The starting design is a 90-residue minibinder modelled against a bacterial ribosomal subunit interface protein. It lays a short strand alongside one of the target's strands, pairing backbone to backbone, and rests the following helix across the target's sheet. Every structure and binding outcome here comes from a model, and none has been measured.

Target sequence: MSRLKINFETPQFTADKSLLDYISIKLAKAENYFDNIQSIDVYLKLENAGQIKDKQVDLKLRVPGKTLLASGADKSFEAAYDQAAGGLKKQILKYKERLRVSK

Starting binder: GDAEKEAIAAGGLEIFAAIVIDEDTYYDLNYIALEIQYKYGLTSEQRKRLLALFKKLNKEADDDPDELAKLVKENEDKIRKQIRKAIFGD

Co-folded model of the target and the binder:
């Protein structure tokens, strides 16, 4: 099992365990791309716009010297997470590239 | 009213600048637009227009985070007005 420490914040509701488990399992599988991770904060939010609130997932990944931010919004938290995870991967690639150049 | 729109634009600029200017933060522009949408209760259309503005500014900075930070620092009043226009259309 992953040793990644994941902190969940749900400021507007109580998330059920199955949702938290889904995200935890997905993040653990993505750990192969995440060297030297200090922490991950996951924020589960409801957007205040429209008749059907979009679900929002924010990911804050702390690595040595940097914070990487990505977010997604969709009709389900699972889909919003997938969008945010794609953005996080882009930030990880940028971080890795910047590390190689700044040696 | 007008005062409320100005307050939202100023708050939007504050969020955008705080993230963009911080040398120790790597970000997705979508993250910034969604954060502003969440804080001020913007519609999805308002958020999309705001994201389009951020993408335009990022392109003006040649997709360079250091150049975007400089652009924001040097043009705060102009960008606040652009944020208001993106959100409210006026």
């Amino acid at each position: 099992m992953s040793r990644l420490k994941i902190n969940f914040e749900t400021p507007q509701f109580t998330a059920d365990k199955s949702l938290l488990d889904y995200i935890s399992i997905k993040l653990a599988k993505a750990e192969n791309y995440f060297d030297n991770i200090q922490s991950i904060d996951v924020y589960l939010k409801l957007e205040n716009a429209g008749q059907i609130k979009d679900k929002q997932v924010d990911l804050k990944l702390r690595v040595p010297g940097k914070t990487l931010l990505a977010s997604g919004a969709d009709k389900s938290f699972e889909a919003a997470y997938d969008q945010a995870a794609g953005g996080l991967k882009k930030q990880i690639l940028k971080y890795k590239e910047r590390l190689r150049v700044s040696k | 009213g007008d005062a409320e729109k100005e307050a939202i634009a100023a708050g939007g600029l504050e969020i955008f600048a705080a993230i963009v200017i911080d040398e120790d933060t790597y970000y997705d522009l979508n993250y910034i637009a969604l954060e502003i949408q969440y804080k001020y209760g913007l519609t999805s259309e308002q958020r999309k227009r705001l994201l389009a503005l951020f993408k335009k500014l990022n392109k003006e900075a040649d997709d360079d985070p250091d150049e975007l930070a400089k652009l924001v620092k040097e043009n705060e009043d102009k960008i606040r007005k652009q944020i208001r226009k993106a959100i409210f259309g006026d």

What happens with histidine in place of the binder's Tyr31, which lies against target Asp58, Leu69, Ala70 and Ser71, and valine in place of Glu35, which pairs with target Lys45? Predicted affinity decreases sharply, and the model cannot place the binder reliably. A smaller, more polar ring and a lost salt bridge could both contribute.

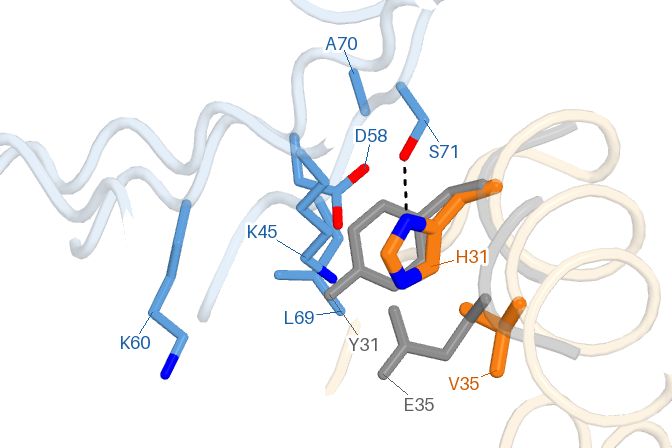
Histidine in place of Tyr31 and valine in place of Glu35, with old side chains gray, new ones orange, and target residues including Lys45 and Leu69 blue. In every panel, a dashed line is a polar contact in that particular model; the discussion ignores those that don't recur across predictions.

How about isoleucine in place of the same Tyr31, with alanine in place of Arg47, which grazes target Asp54? The calculation strongly disfavors this variant and finds no convincing arrangement. A branched side chain may cover the sheet less well than a flat ring.

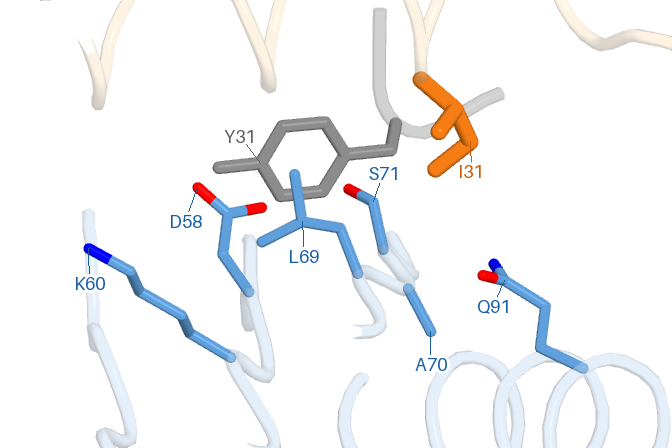
Isoleucine in place of Tyr31, near target Asp58, Leu69 and Ser71.

What about glutamate in place of Asp24, which forms a salt bridge with target Lys66, and methionine in place of Tyr27, whose backbone hydrogen-bonds to target Gln91? The variant is predicted to bind far worse, and its position is uncertain. Glutamate keeps the charge, so its extra length or the missing ring may be responsible.

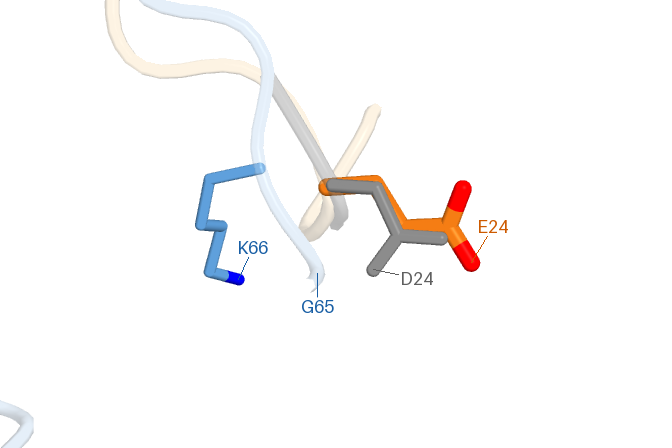
Glutamate in place of Asp24, beside target Gly65 and Lys66.

The binder's Tyr26 nestles among target Lys66, Leu68, Lys94, Tyr95 and Arg98. What comes of valine in place of Tyr26, plus tyrosine in place of Leu34, which covers target Gln56 and Ser71 through Ala73? Predicted affinity decreases, with no dependable structure. Valine may leave a gap, while tyrosine may crowd the sheet.

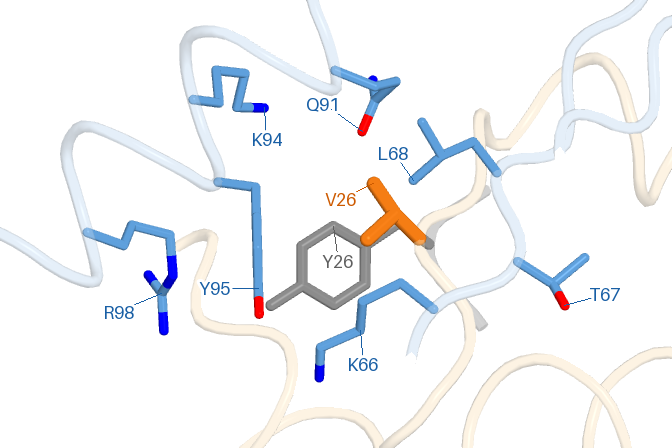
Valine in place of Tyr26, among target Leu68, Lys94 and Tyr95.

How do those sites take histidine in place of Tyr26 and methionine in place of Leu34? The pair is heavily disfavored by the calculation, which settles on no clear complex. Histidine perhaps offers too little nonpolar surface, though methionine may share the blame.

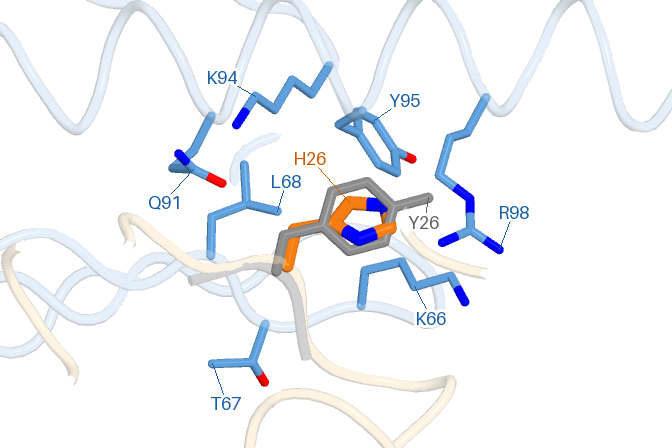
Histidine in place of Tyr26, among target Leu68, Tyr95 and Arg98.

What follows from phenylalanine in place of Tyr27, by target Gln91, and leucine in place of Tyr31, over target Leu69? Predicted binding is much worse, and the placement is unreliable. Since residue 27 binds through its backbone, losing the ring at 31 seems the likelier cause.

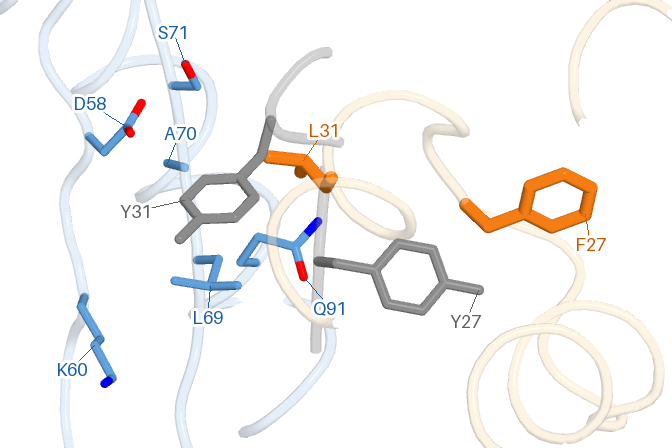
Leucine in place of Tyr31 and phenylalanine in place of Tyr27, near target Leu69 and Gln91.

What if glutamate in place of Asp24, the partner of target Lys66, accompanies glutamate in place of Asn30, which hydrogen-bonds to target Gln83? The variant is predicted to bind worse, with no trustworthy contacts to inspect. Both variants with Glu24 lose ground, hinting that this loop suits the shorter acid.

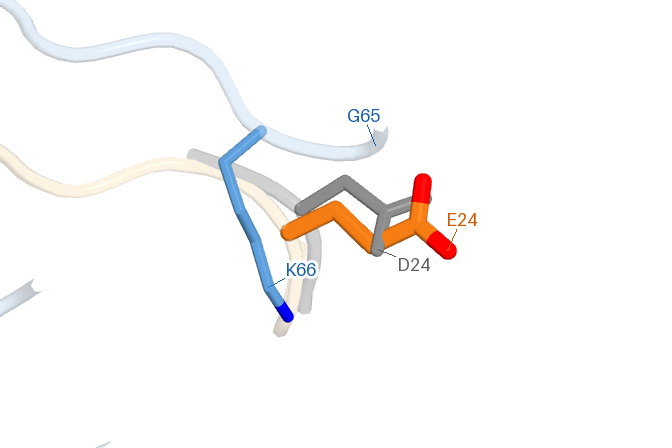
Glutamate in place of Asp24, next to target Gly65 and Lys66.

How does the binder fare with lysine in place of Tyr26, between the target's strand and helix, and tryptophan in place of Tyr38, which leans on target Gln12 and Lys45? Predicted affinity decreases steeply, leaving the binding geometry unresolved. Target Lys66, Lys94 and Arg98 would plausibly repel another positive charge.

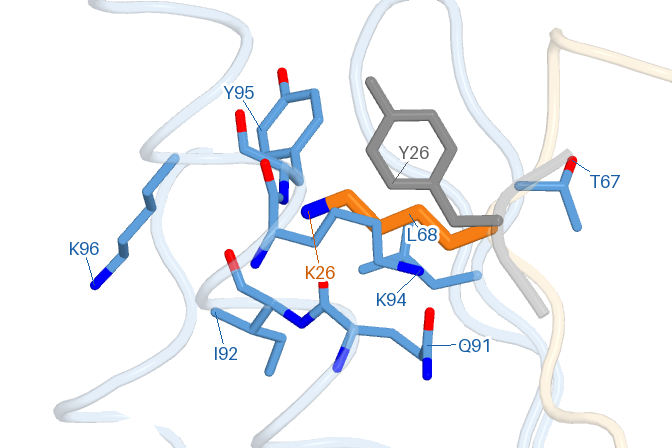
Lysine in place of Tyr26, overlaid on the earlier pose near target Leu68, Lys94 and Tyr95.

What about isoleucine in place of Leu34, over target Gln56 and Ser71 through Ala73, and glycine in place of Asp62, a loop residue with no lasting target contact? This variant is predicted to bind far better and becomes the best design so far, so both swaps carry forward. Ile34 keeps its neighbors except Ala73, while binder Gln37 and Ser44 gain hydrogen bonds to target Gln56 and Glu47, respectively. Isoleucine may seat the helix better, or glycine may relax its loop; their effects cannot be separated.

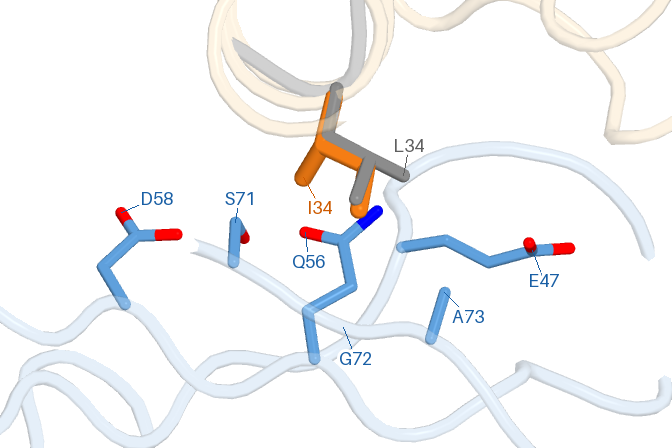
Isoleucine in place of Leu34, near target Gln56, Ser71 and Gly72.

On this new background, what do methionine in place of Leu42, which brushes target Ala49, and lysine in place of Arg47, which brushes target Asp54 and Ala73, do? Predicted affinity decreases. Met42 retains the faint contact, but Lys47 holds none steadily, perhaps because it lacks arginine's reach.

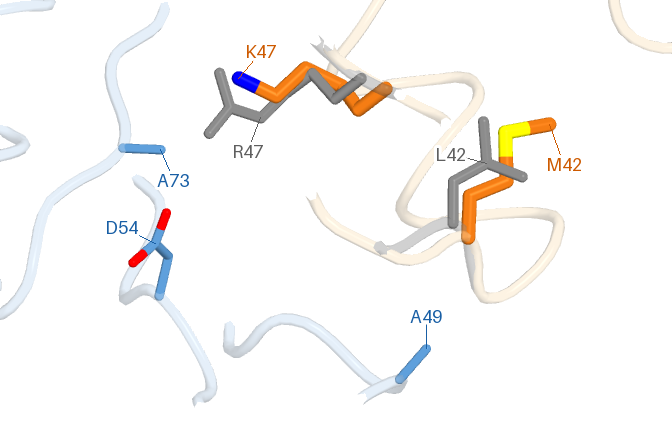
Lysine in place of Arg47 and methionine in place of Leu42, near target Ala49, Asp54 and Ala73.

The binder's Asn30 now hydrogen-bonds to target Gln83 and the Ser71 backbone. What happens with glutamine in place of Asn30 and isoleucine in place of Gly41, which skims target Asn48 and Ala49? The calculation strongly disfavors the pair and yields no reliable complex. The loop may struggle to accommodate a branched residue.

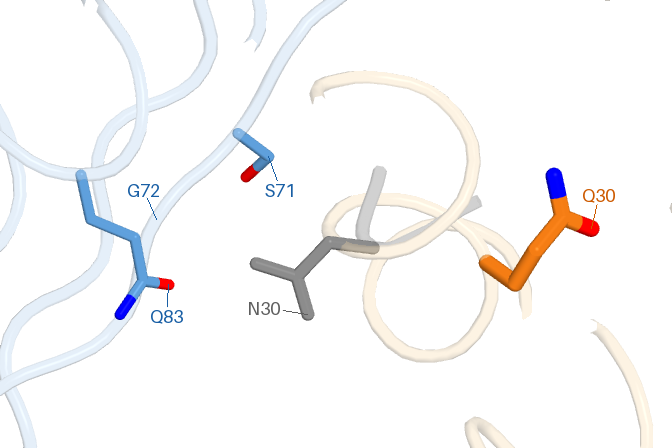
Glutamine in place of Asn30, overlaid on the earlier pose beside target Ser71 and Gln83.

How about tryptophan in place of Tyr38, now against target Gln12, Lys45 and Asn48, with serine in place of Leu42, near target Ala49? Predicted affinity is about unchanged, and neither swap is kept. Trp38 trades target Asn48 for Pro11, and binder Ile34 loses target Gln56, so gains and losses may cancel.

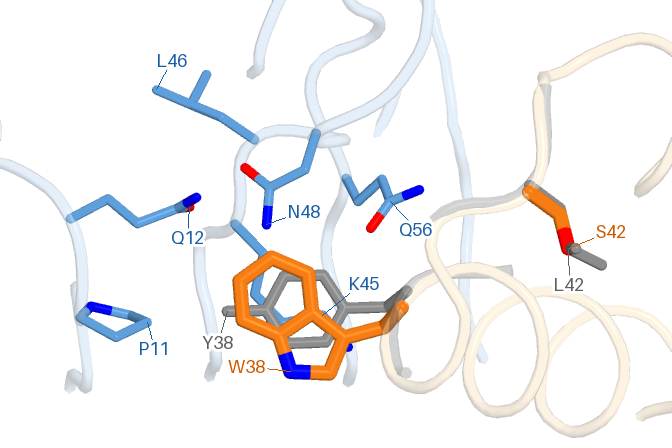
Tryptophan in place of Tyr38 and serine in place of Leu42, near target Pro11, Gln12 and Lys45.

What comes of threonine in place of Asp24, paired with target Lys66, and lysine in place of Gln37, hydrogen-bonded to target Glu47 and Gln56? The variant is predicted to bind much worse. Thr24 keeps the backbone pairing but loses the salt bridge. Lys37 forms one with target Glu47, yet binder Ser44 and Asn30 lose their bonds to target Glu47 and Ser71. One new charge pair apparently cannot replace that network.

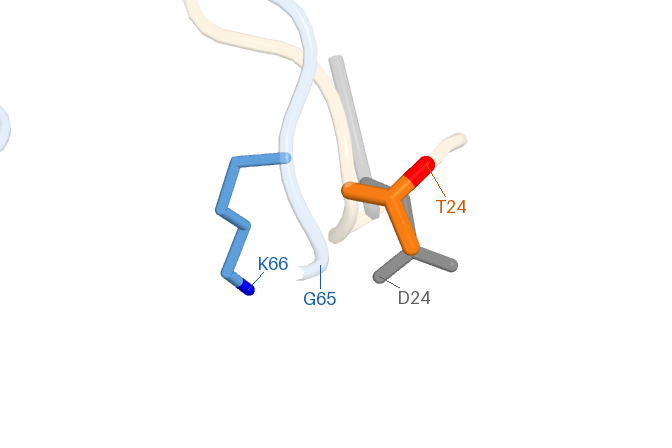
Threonine in place of Asp24, beside target Gly65 and Lys66.

What follows from phenylalanine in place of Tyr31, on the target's sheet around Leu69, and aspartate in place of Pro65, which just reaches target Lys94? Predicted affinity increases, and both swaps join the best design so far. Phe31 keeps the same packing partners, suggesting the hydroxyl is dispensable, while Asp65 forms a salt bridge with Lys94. Either swap could supply the gain.

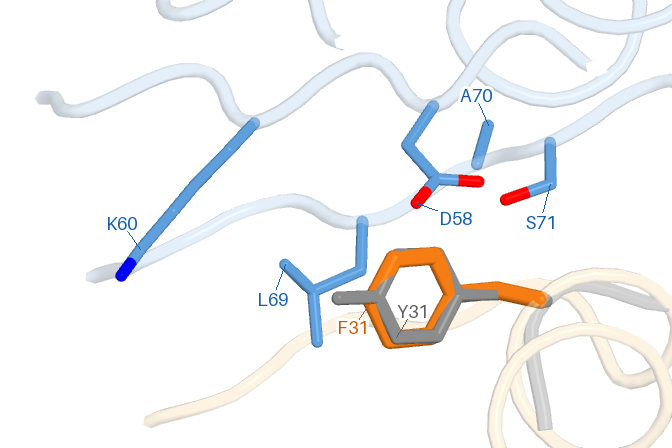
Phenylalanine in place of Tyr31, near target Asp58, Leu69, Ala70 and Ser71.

How do serine in place of Thr25, resting on target Leu69, and alanine in place of Ser44, hydrogen-bonded to target Glu47, fare? They are disfavored by the calculation. Both new residues make only glancing contact, and binder Asp24 loses its salt bridge. Removing a methyl and a hydroxyl probably loosens both sites.

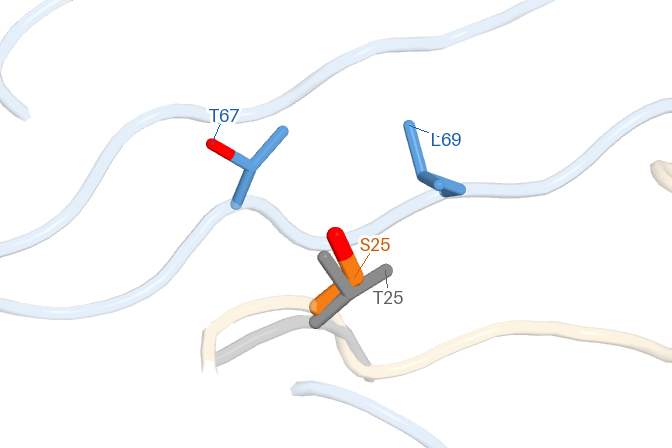
Serine in place of Thr25, beside target Thr67 and Leu69.

What about asparagine in place of Ile34, on target Gln56, Ser71 and Gly72, and arginine in place of Tyr38, on target Lys45 and Asn48? Predicted affinity decreases. Asn34 hydrogen-bonds to target Gln56, Asp58 and Ser71, and Arg38 pairs with Asp58, but binder Asn30 loses its hydrogen bonds. The new polar contacts may not repay the cost of shedding water.

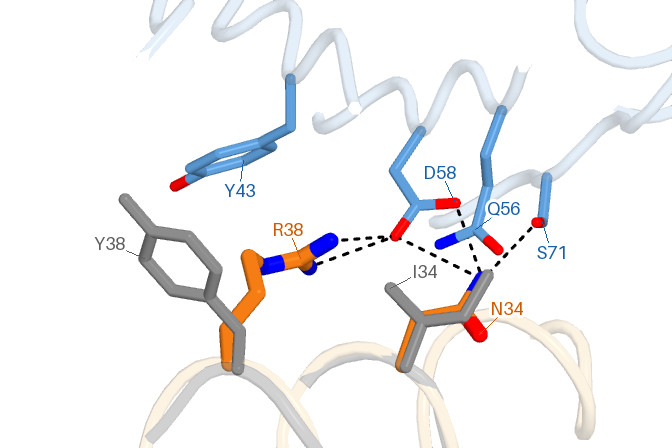
Asparagine in place of Ile34 and arginine in place of Tyr38, with the old binder overlaid on the new pose, near target Tyr43, Gln56 and Asp58.

What happens when glutamine in place of Asn30, bonded to target Ser71 and Gln83, comes with arginine in place of Gly41, beside target Asn48 and Ala49? Predicted binding stays about level, and the swaps are not retained. Gln30 preserves the hydrogen bonds, and Arg41 makes only light contact. This suggests that isoleucine at 41 caused the earlier trouble, although the background has since changed.

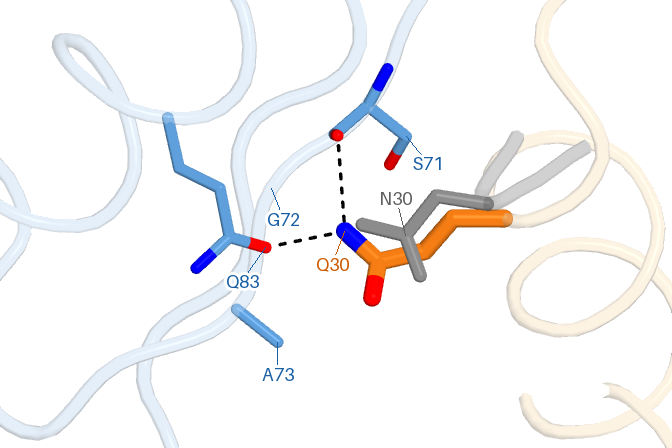
Glutamine in place of Asn30, near target Ser71 and Gln83.

The best design overall carries Phe31, Ile34, Gly62 and Asp65. It is predicted to bind far better than the start, with a confidently modelled interface.

Its sequence: GDAEKEAIAAGGLEIFAAIVIDEDTYYDLNFIAIEIQYKYGLTSEQRKRLLALFKKLNKEAGDDDDELAKLVKENEDKIRKQIRKAIFGD

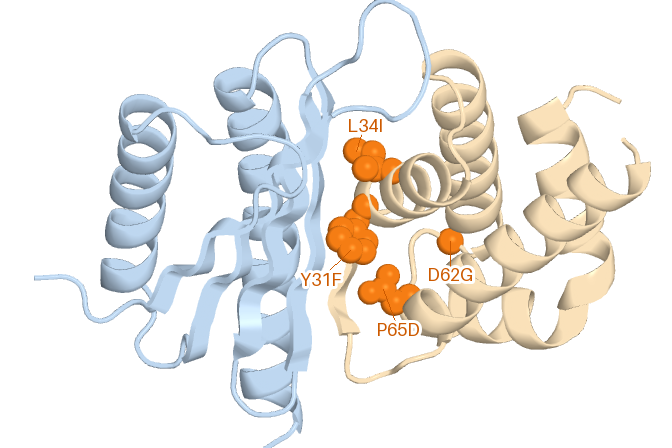
The whole complex, with the target pale blue, the binder pale orange and side chains that differ from the start as orange spheres.

The predictions favor a binder whose residues 24 to 28 pair with the backbone of target Thr67 and Leu69. Along that stretch they prefer aspartate at 24 for target Lys66, threonine at 25, and tyrosine at 26 between the target's strand and helix. On the binder's helix, they favor a six-membered aromatic ring at 31, a branched hydrophobic residue at 34, and neutral amides at 30 and 37, while 38 accepts tyrosine or tryptophan. Around the rim, the preferred design offers Ser44 to target Glu47 and Asp65 to target Lys94.

Because the swaps came in pairs, these individual preferences remain inferences. With that caution, the calculations argue against small or positive residues at 26, histidine or aliphatic residues at 31, lengthening or neutralizing Asp24, isoleucine at 41, and trading the packing at 34 and 38 for polar contacts.